User: A phenylalanine on a loop marks this site, beside a patch of mostly nonpolar strand residues. The target is an outer membrane protein from Sphingomonadales, possibly just one domain of it.

Target sequence: MKKALVASLVAMTVATPALAADFTGFRVAGTVGLADENFLGDDAFTYGVNVGYDRAYGNLIAGVTAEFQESGETGYGRDLSVAARLGTKVTDTAMVYGLVGYTNQGTEGYAGKLDGVRLGLGAEVAFNEQLFANVEYRYSNYERGAELHQTLVGLGVRF

Starting minibinder, 65 residues: SPILNAKNTAEELFDGIIESLYELADETPSKKSRRFNERLAEAVAKAKDLVMGVFDGMLEAEAAQ

How do the two fit together?

Reply: That phenylalanine is the target's Phe45. The binder's second helix runs from it across the strands to the target's last residue, Phe159, while the first helix lies against the target's Leu131, Leu155, Val157 and Phe159. All structures and outcomes here are computed predictions, and real binding may differ.

User: Each candidate makes a single change to the running best, initially the starting design. How does F36W affect the bound state?

Reply: Its predicted stability is essentially unaltered. The binder's Phe36, in the second helix, rests on the target's Phe45, and tryptophan does the same. The larger ring seems to fit without adding anything, so the running best stands.

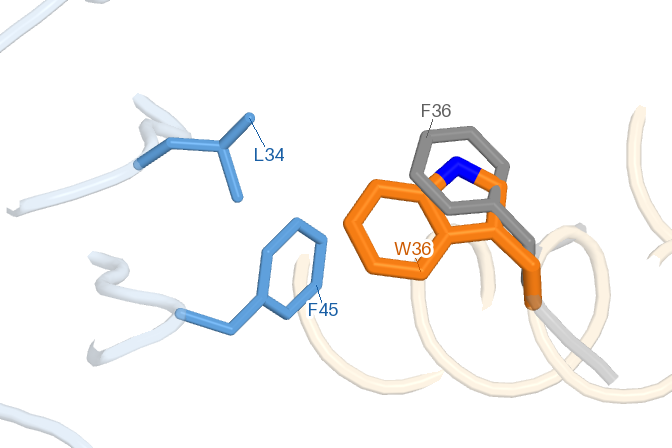
F36W near the target's Leu34 and Phe45, with the old side chain overlaid in gray, the new one in orange and target residues in blue. In every panel, a dashed line is a polar contact in that particular model; the text follows the consensus of the predictions, so the two can differ.

User: Does the F55Y variant bind more tightly than the running best?

Reply: No, it is predicted to bind about as tightly. Tyrosine keeps this second-helix position against the target's Val28 and Phe159, although the binder's Ala47 loses touch with the target's Gly30. The added hydroxyl appears tolerated, but it isn't carried forward.

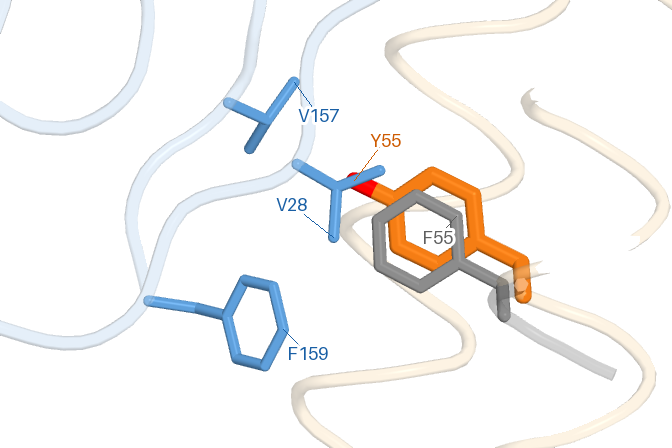
F55Y with the target's Val28, Val157 and Phe159.

User: With V51Q, would the binder hold on more firmly?

Reply: No, less firmly, according to the prediction. Val51, in the second helix, contacts the target's Val49. Glutamine keeps that, reaches Ala29 and Gly30, and hydrogen bonds to the backbone of Val28, but the binder's Phe55 parts from the target's Phe159. One hydrogen bond may not repay burying a polar group and disturbing nearby packing.

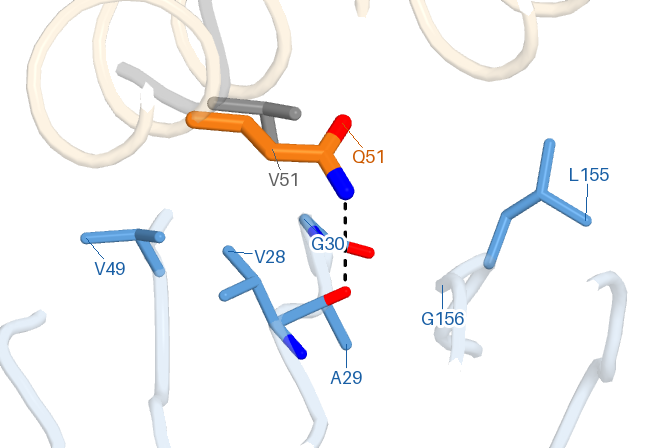
V51Q with target residues including Val28, Ala29, Gly30 and Val49.

User: Is the A47I variant a stronger binder than the running best, or a weaker one?

Reply: A far weaker one, as modelled. Ala47, midway along the second helix, sits on the target's Gly30, and with isoleucine no reliable binding pose emerges. Glycine has no side chain and lets a helix come close, so a branched residue probably wedges the surfaces apart.

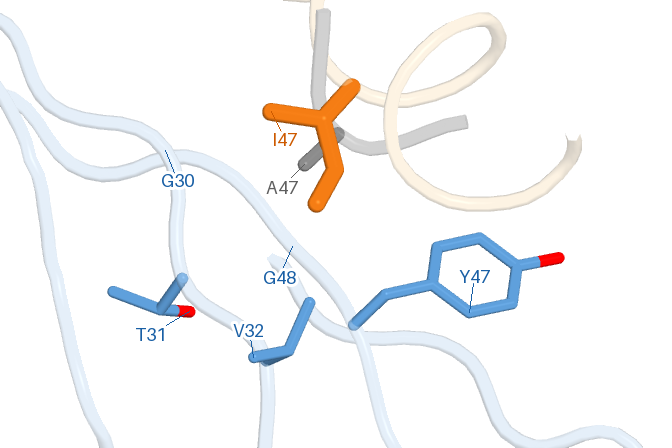
A47I with target residues including Gly30, Val32 and Tyr47.

User: What's the verdict on R39Q?

Reply: Neutral, with predicted binding about the same. The second helix's Arg39 lies against the target's Phe45 and forms a salt bridge with its Glu73. Glutamine keeps only the Phe45 contact, suggesting that the charge pair contributes little. Arginine stays.

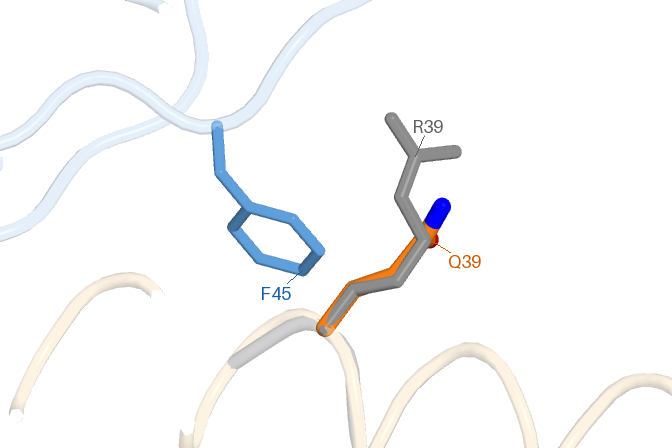
R39Q, old and new overlaid, beside the target's Phe45.

User: Would L50M disrupt binding?

Reply: No, computed binding looks undisturbed. From the second helix, Leu50 covers the target's Tyr47, Gly48, Val49 and Phe68. Methionine, similarly nonpolar but more flexible, covers them too and extends to Glu70. The extra reach brings no clear benefit, so leucine remains.

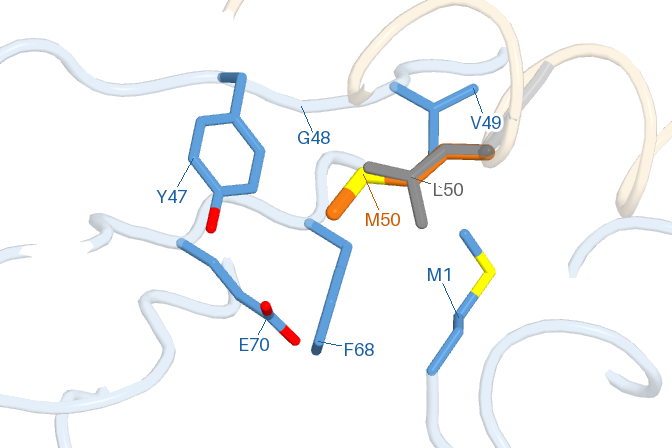
L50M, old and new overlaid, with target residues including Tyr47, Val49, Phe68 and Glu70.

User: What does E27P do to the bound state?

Reply: It is predicted to destabilise it. Glu27, in the first helix, only grazes the target's Met1, and proline makes no consistent contact. So small a loss hardly explains the result. Proline lacks the backbone hydrogen used in helical bonding, so it may distort the binder itself.

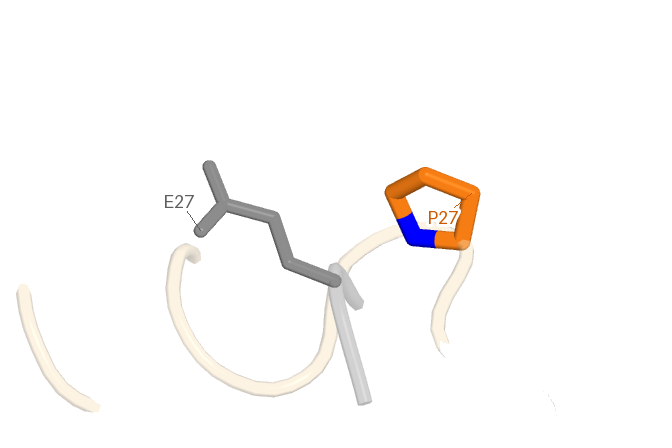
E27P, old and new overlaid, with no target residue near enough to draw.

User: Does I3L give tighter binding?

Reply: No, modelled binding is less tight. Ile3, at the start of the first helix, leans on the target's Phe159, and so does leucine. The contacts don't explain the drop, though the different branching could alter the fit against the ring.

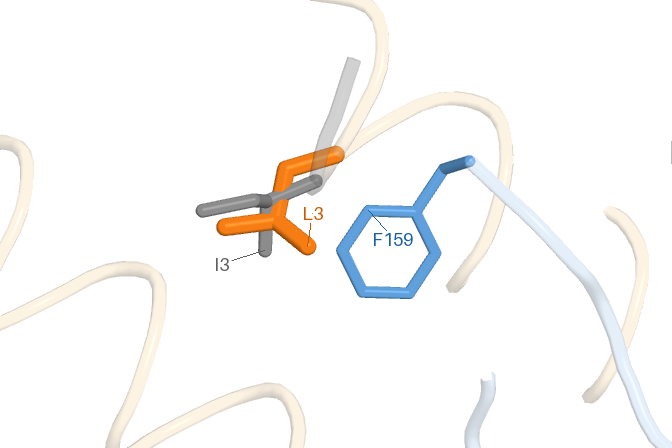
I3L beside the target's Phe159.

User: Would A6Q give the binder a firmer hold?

Reply: No, the expected hold is looser. Ala6, in the first helix, touches the target's Val157 and Phe159. Glutamine adds Gln130 and a hydrogen bond to the backbone of Arg158. Elsewhere the binder gains contacts with Met1, Leu131 and Val157, but its Ala47 leaves the target's Gly30 and its Met58 leaves Val28. The longer side chain may shift how the helices settle.

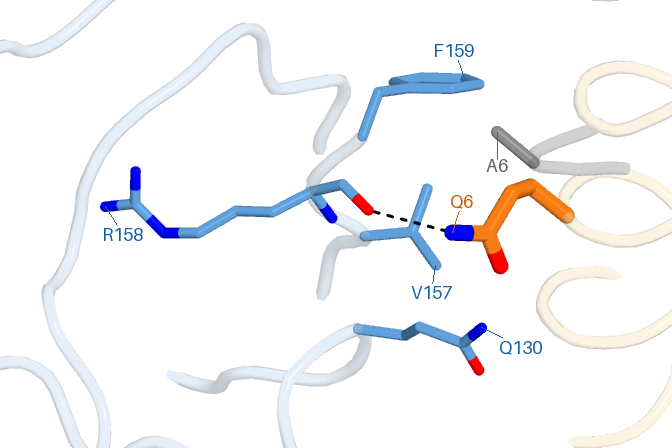
A6Q with the target's Gln130, Val157, Arg158 and Phe159.

User: Which describes the F55I variant, stronger or weaker?

Reply: Weaker, in the prediction. Isoleucine gives up phenylalanine's contacts with the target's Val28 and Phe159 and merely brushes Val157. The binder's Phe14, Val51 and Met58 also lose contacts, despite new ones to the target's Ala29 and Leu131. Since tyrosine is tolerated, this position seems to need the reach of an aromatic ring.

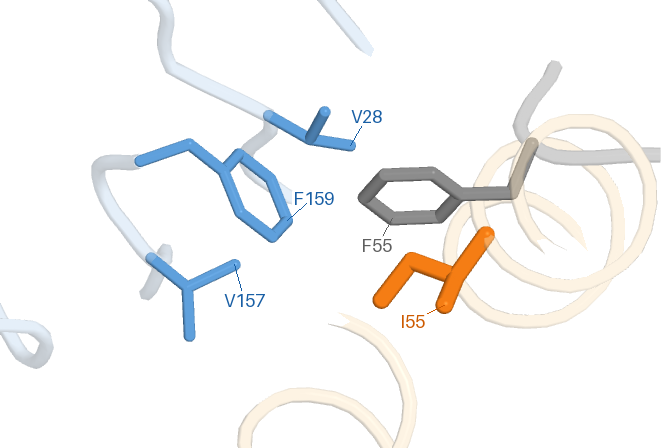
F55I with the target's Val28, Val157 and Phe159.

User: And the verdict on A47Y?

Reply: Very unfavourable, with much weaker predicted binding. Replacing the alanine over the target's Gly30 again leaves no dependable pose. Branched and aromatic side chains both fail here, which points to a lack of room.

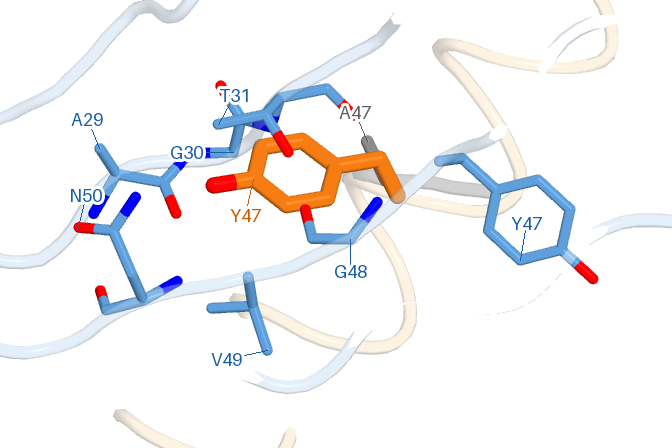
A47Y laid onto the running best's pose, with target residues including Gly30, Tyr47 and Val49.

User: Would F14H disrupt binding?

Reply: No, it enhances predicted binding, and this candidate becomes the running best. Phe14, in the first helix, touches the target's Gly30 and Leu155. Histidine keeps only Leu155, while the binder's Thr9 gains contact with the target's Val157. A smaller, more polar ring may let the helix settle better, though the contacts don't establish why.

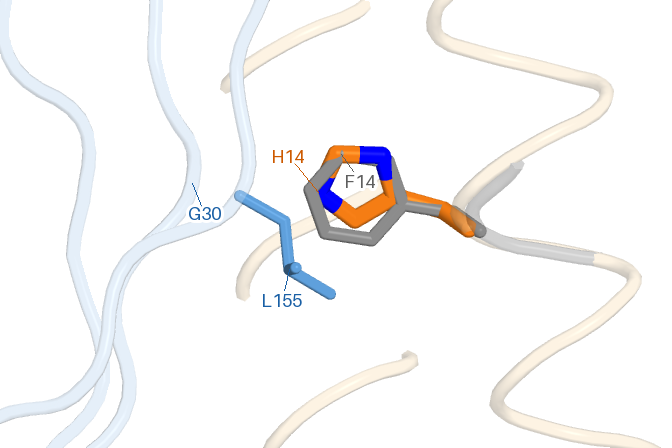
F14H with the target's Gly30 and Leu155.

User: With His14 in place, how does F36H affect the bound state?

Reply: It is strongly destabilised in the model. Histidine still meets the target's Phe45, as phenylalanine does, so lost contact isn't the explanation. Given that tryptophan is tolerated, the position probably needs a larger, more hydrophobic ring than histidine offers.

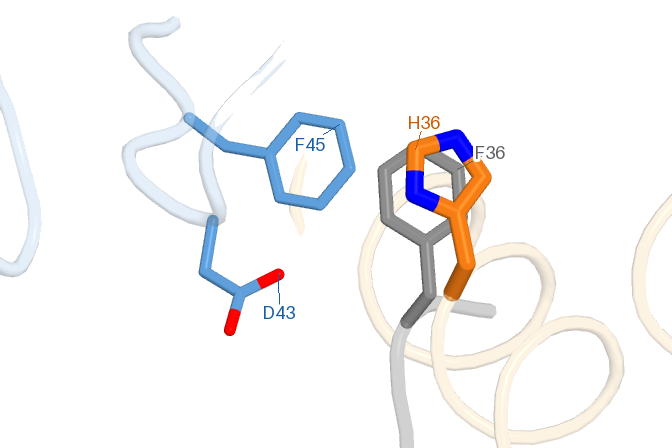
F36H with the target's Asp43 and Phe45.

User: Does the R39V variant bind more tightly?

Reply: No, it is expected to bind less tightly. In the running best, Arg39 contacts the target's Phe45, pairs with Glu73 and hydrogen bonds to the backbone of Asp43. Valine retains only Phe45. Glutamine loses the salt bridge harmlessly in the earlier design, so valine's shortness, lack of polar groups or poorer fit to a helix is a likelier cause.

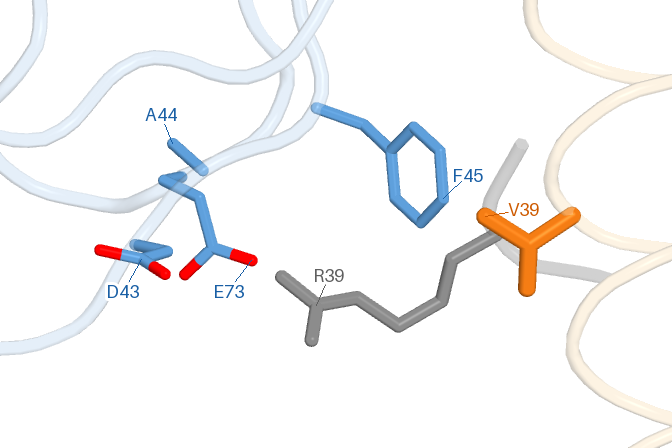
R39V with the target's Asp43, Ala44, Phe45 and Glu73.

User: Would L50M make for a firmer hold now that the binder carries His14?

Reply: No, the predicted hold is about as firm as before. Methionine again keeps leucine's partners and adds the target's Glu70, and the binder's Ala43 now touches the target's Tyr47. Either nonpolar side chain appears to serve, and leucine stays.

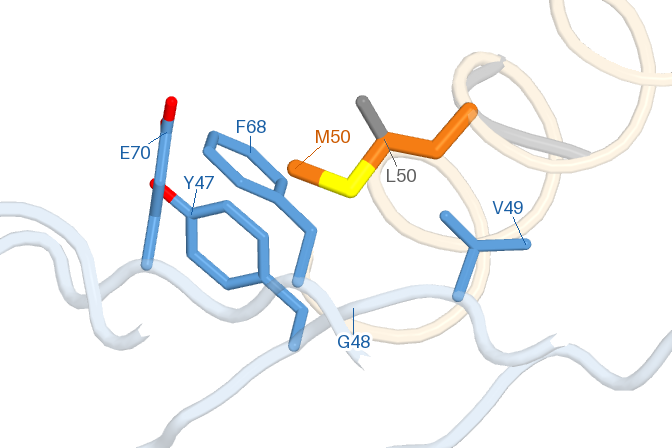
L50M, old and new overlaid, with the target's Tyr47, Gly48, Val49, Phe68 and Glu70.

User: Is the L13A variant a stronger binder or a weaker one?

Reply: A stronger one, as computed, making it the new running best. Leu13, in the first helix, contacts the target's Leu155, whereas alanine touches both Leu131 and Leu155. The binder's Thr9 now meets and hydrogen bonds to the target's Gln130, while its Ile17 leaves Leu155. This suggests that the helix reseats towards Gln130 and Leu131.

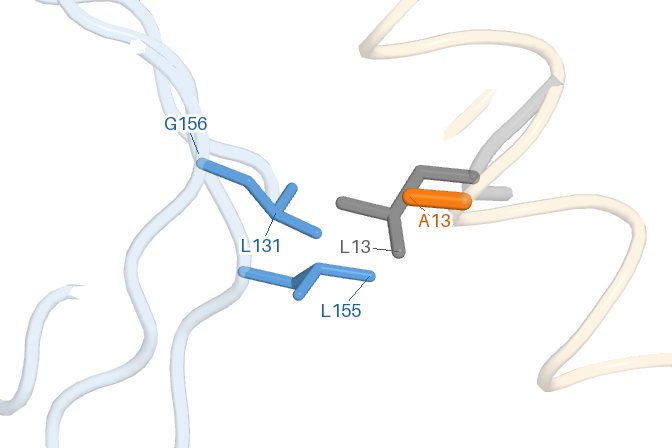
L13A with the target's Leu131, Leu155 and Gly156.

User: What's the verdict on L40F?

Reply: Neutral, with little difference in predicted binding. Leu40, in the second helix, lies against the target's Val32 and Phe45. Phenylalanine keeps both and reaches Val153. There seems to be room for a ring but no reward, so it isn't kept.

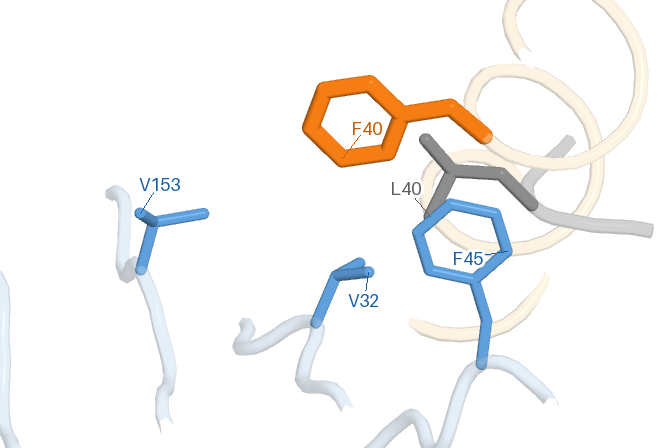
L40F with the target's Val32, Phe45 and Val153.

User: Would A13F disrupt binding?

Reply: No, modelled binding looks undisturbed, and alanine stays. Phenylalanine keeps the target's Leu131 and Leu155 and adds Phe127. The binder's His14 hydrogen bonds to the backbone of Leu155 and its Ile17 returns to that residue, but Thr9 loses its hydrogen bond to Gln130. These shifts may cancel out. Small size alone cannot explain alanine's advantage over leucine, though both it and phenylalanine reach Leu131.

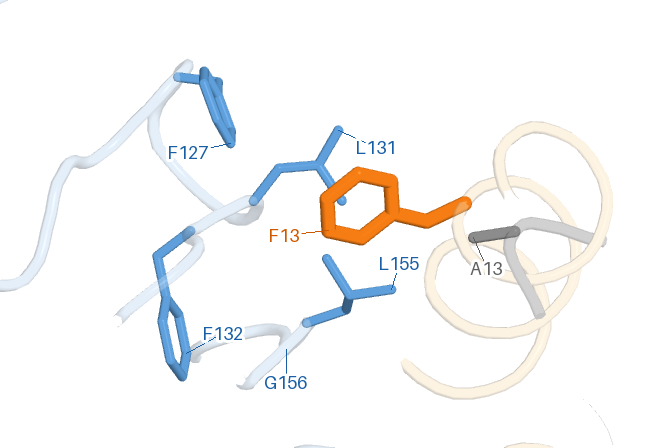
A13F with target residues including Phe127, Leu131 and Leu155.

User: How does T9M affect the bound state?

Reply: Its computed stability is about the same, so threonine remains. Methionine keeps this first-helix position against the target's Gln130, Leu131 and Val157 but lacks the hydrogen bond to Gln130, and the binder's Ala10 and Phe55 lose contact with Val157. That hydrogen bond therefore looks dispensable.

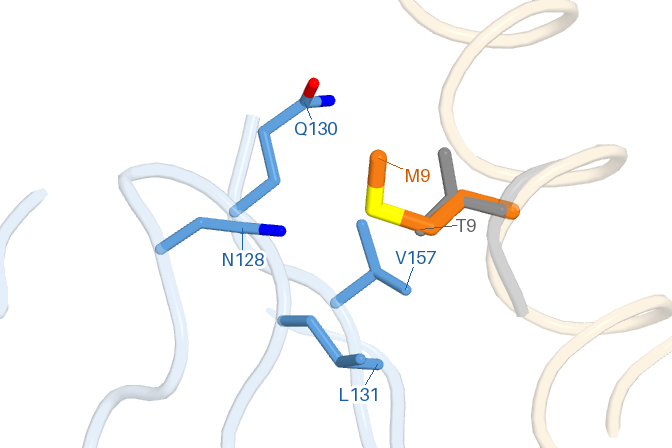
T9M with the target's Asn128, Gln130, Leu131 and Val157.

User: Which design is best overall?

Reply: The one carrying F14H and L13A. It is predicted to bind far better than the starting design, with a confidently modelled interface.

Final sequence: SPILNAKNTAEEAHDGIIESLYELADETPSKKSRRFNERLAEAVAKAKDLVMGVFDGMLEAEAAQ

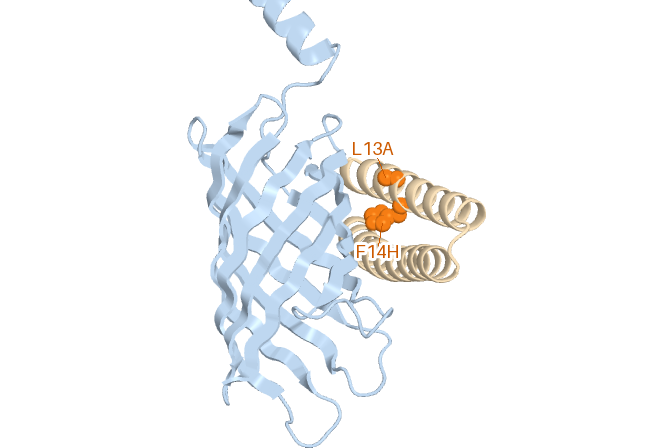
The final complex, with the target in pale blue, the binder in pale orange and the side chains changed by L13A and F14H as orange spheres.

User: So what does this target want from a binder?

Reply: The predictions favor a close, largely nonpolar fit, with the second helix spanning the site. At the target's Phe45, they favor phenylalanine or tryptophan at binder position 36, a long polar residue at 39, and leucine or phenylalanine at 40. Across the strands, they favor alanine at 47 over Gly30, leucine or methionine at 50, valine at 51 against Val49, and an aromatic ring at 55 against Val28 and Phe159.

On the first helix, they favor keeping Ile3 and Ala6 by the target's Phe159, with alanine or phenylalanine at 13 and histidine at 14 by its Leu155. Position 9 accepts threonine or methionine.

Avoid bulk at 47 and histidine at 36 above all. Glutamine at 6 or 51, leucine at 3, proline at 27, valine at 39 and isoleucine at 55 also weaken predicted binding. Extra contacts and hydrogen bonds count for little here unless the surrounding fit is preserved.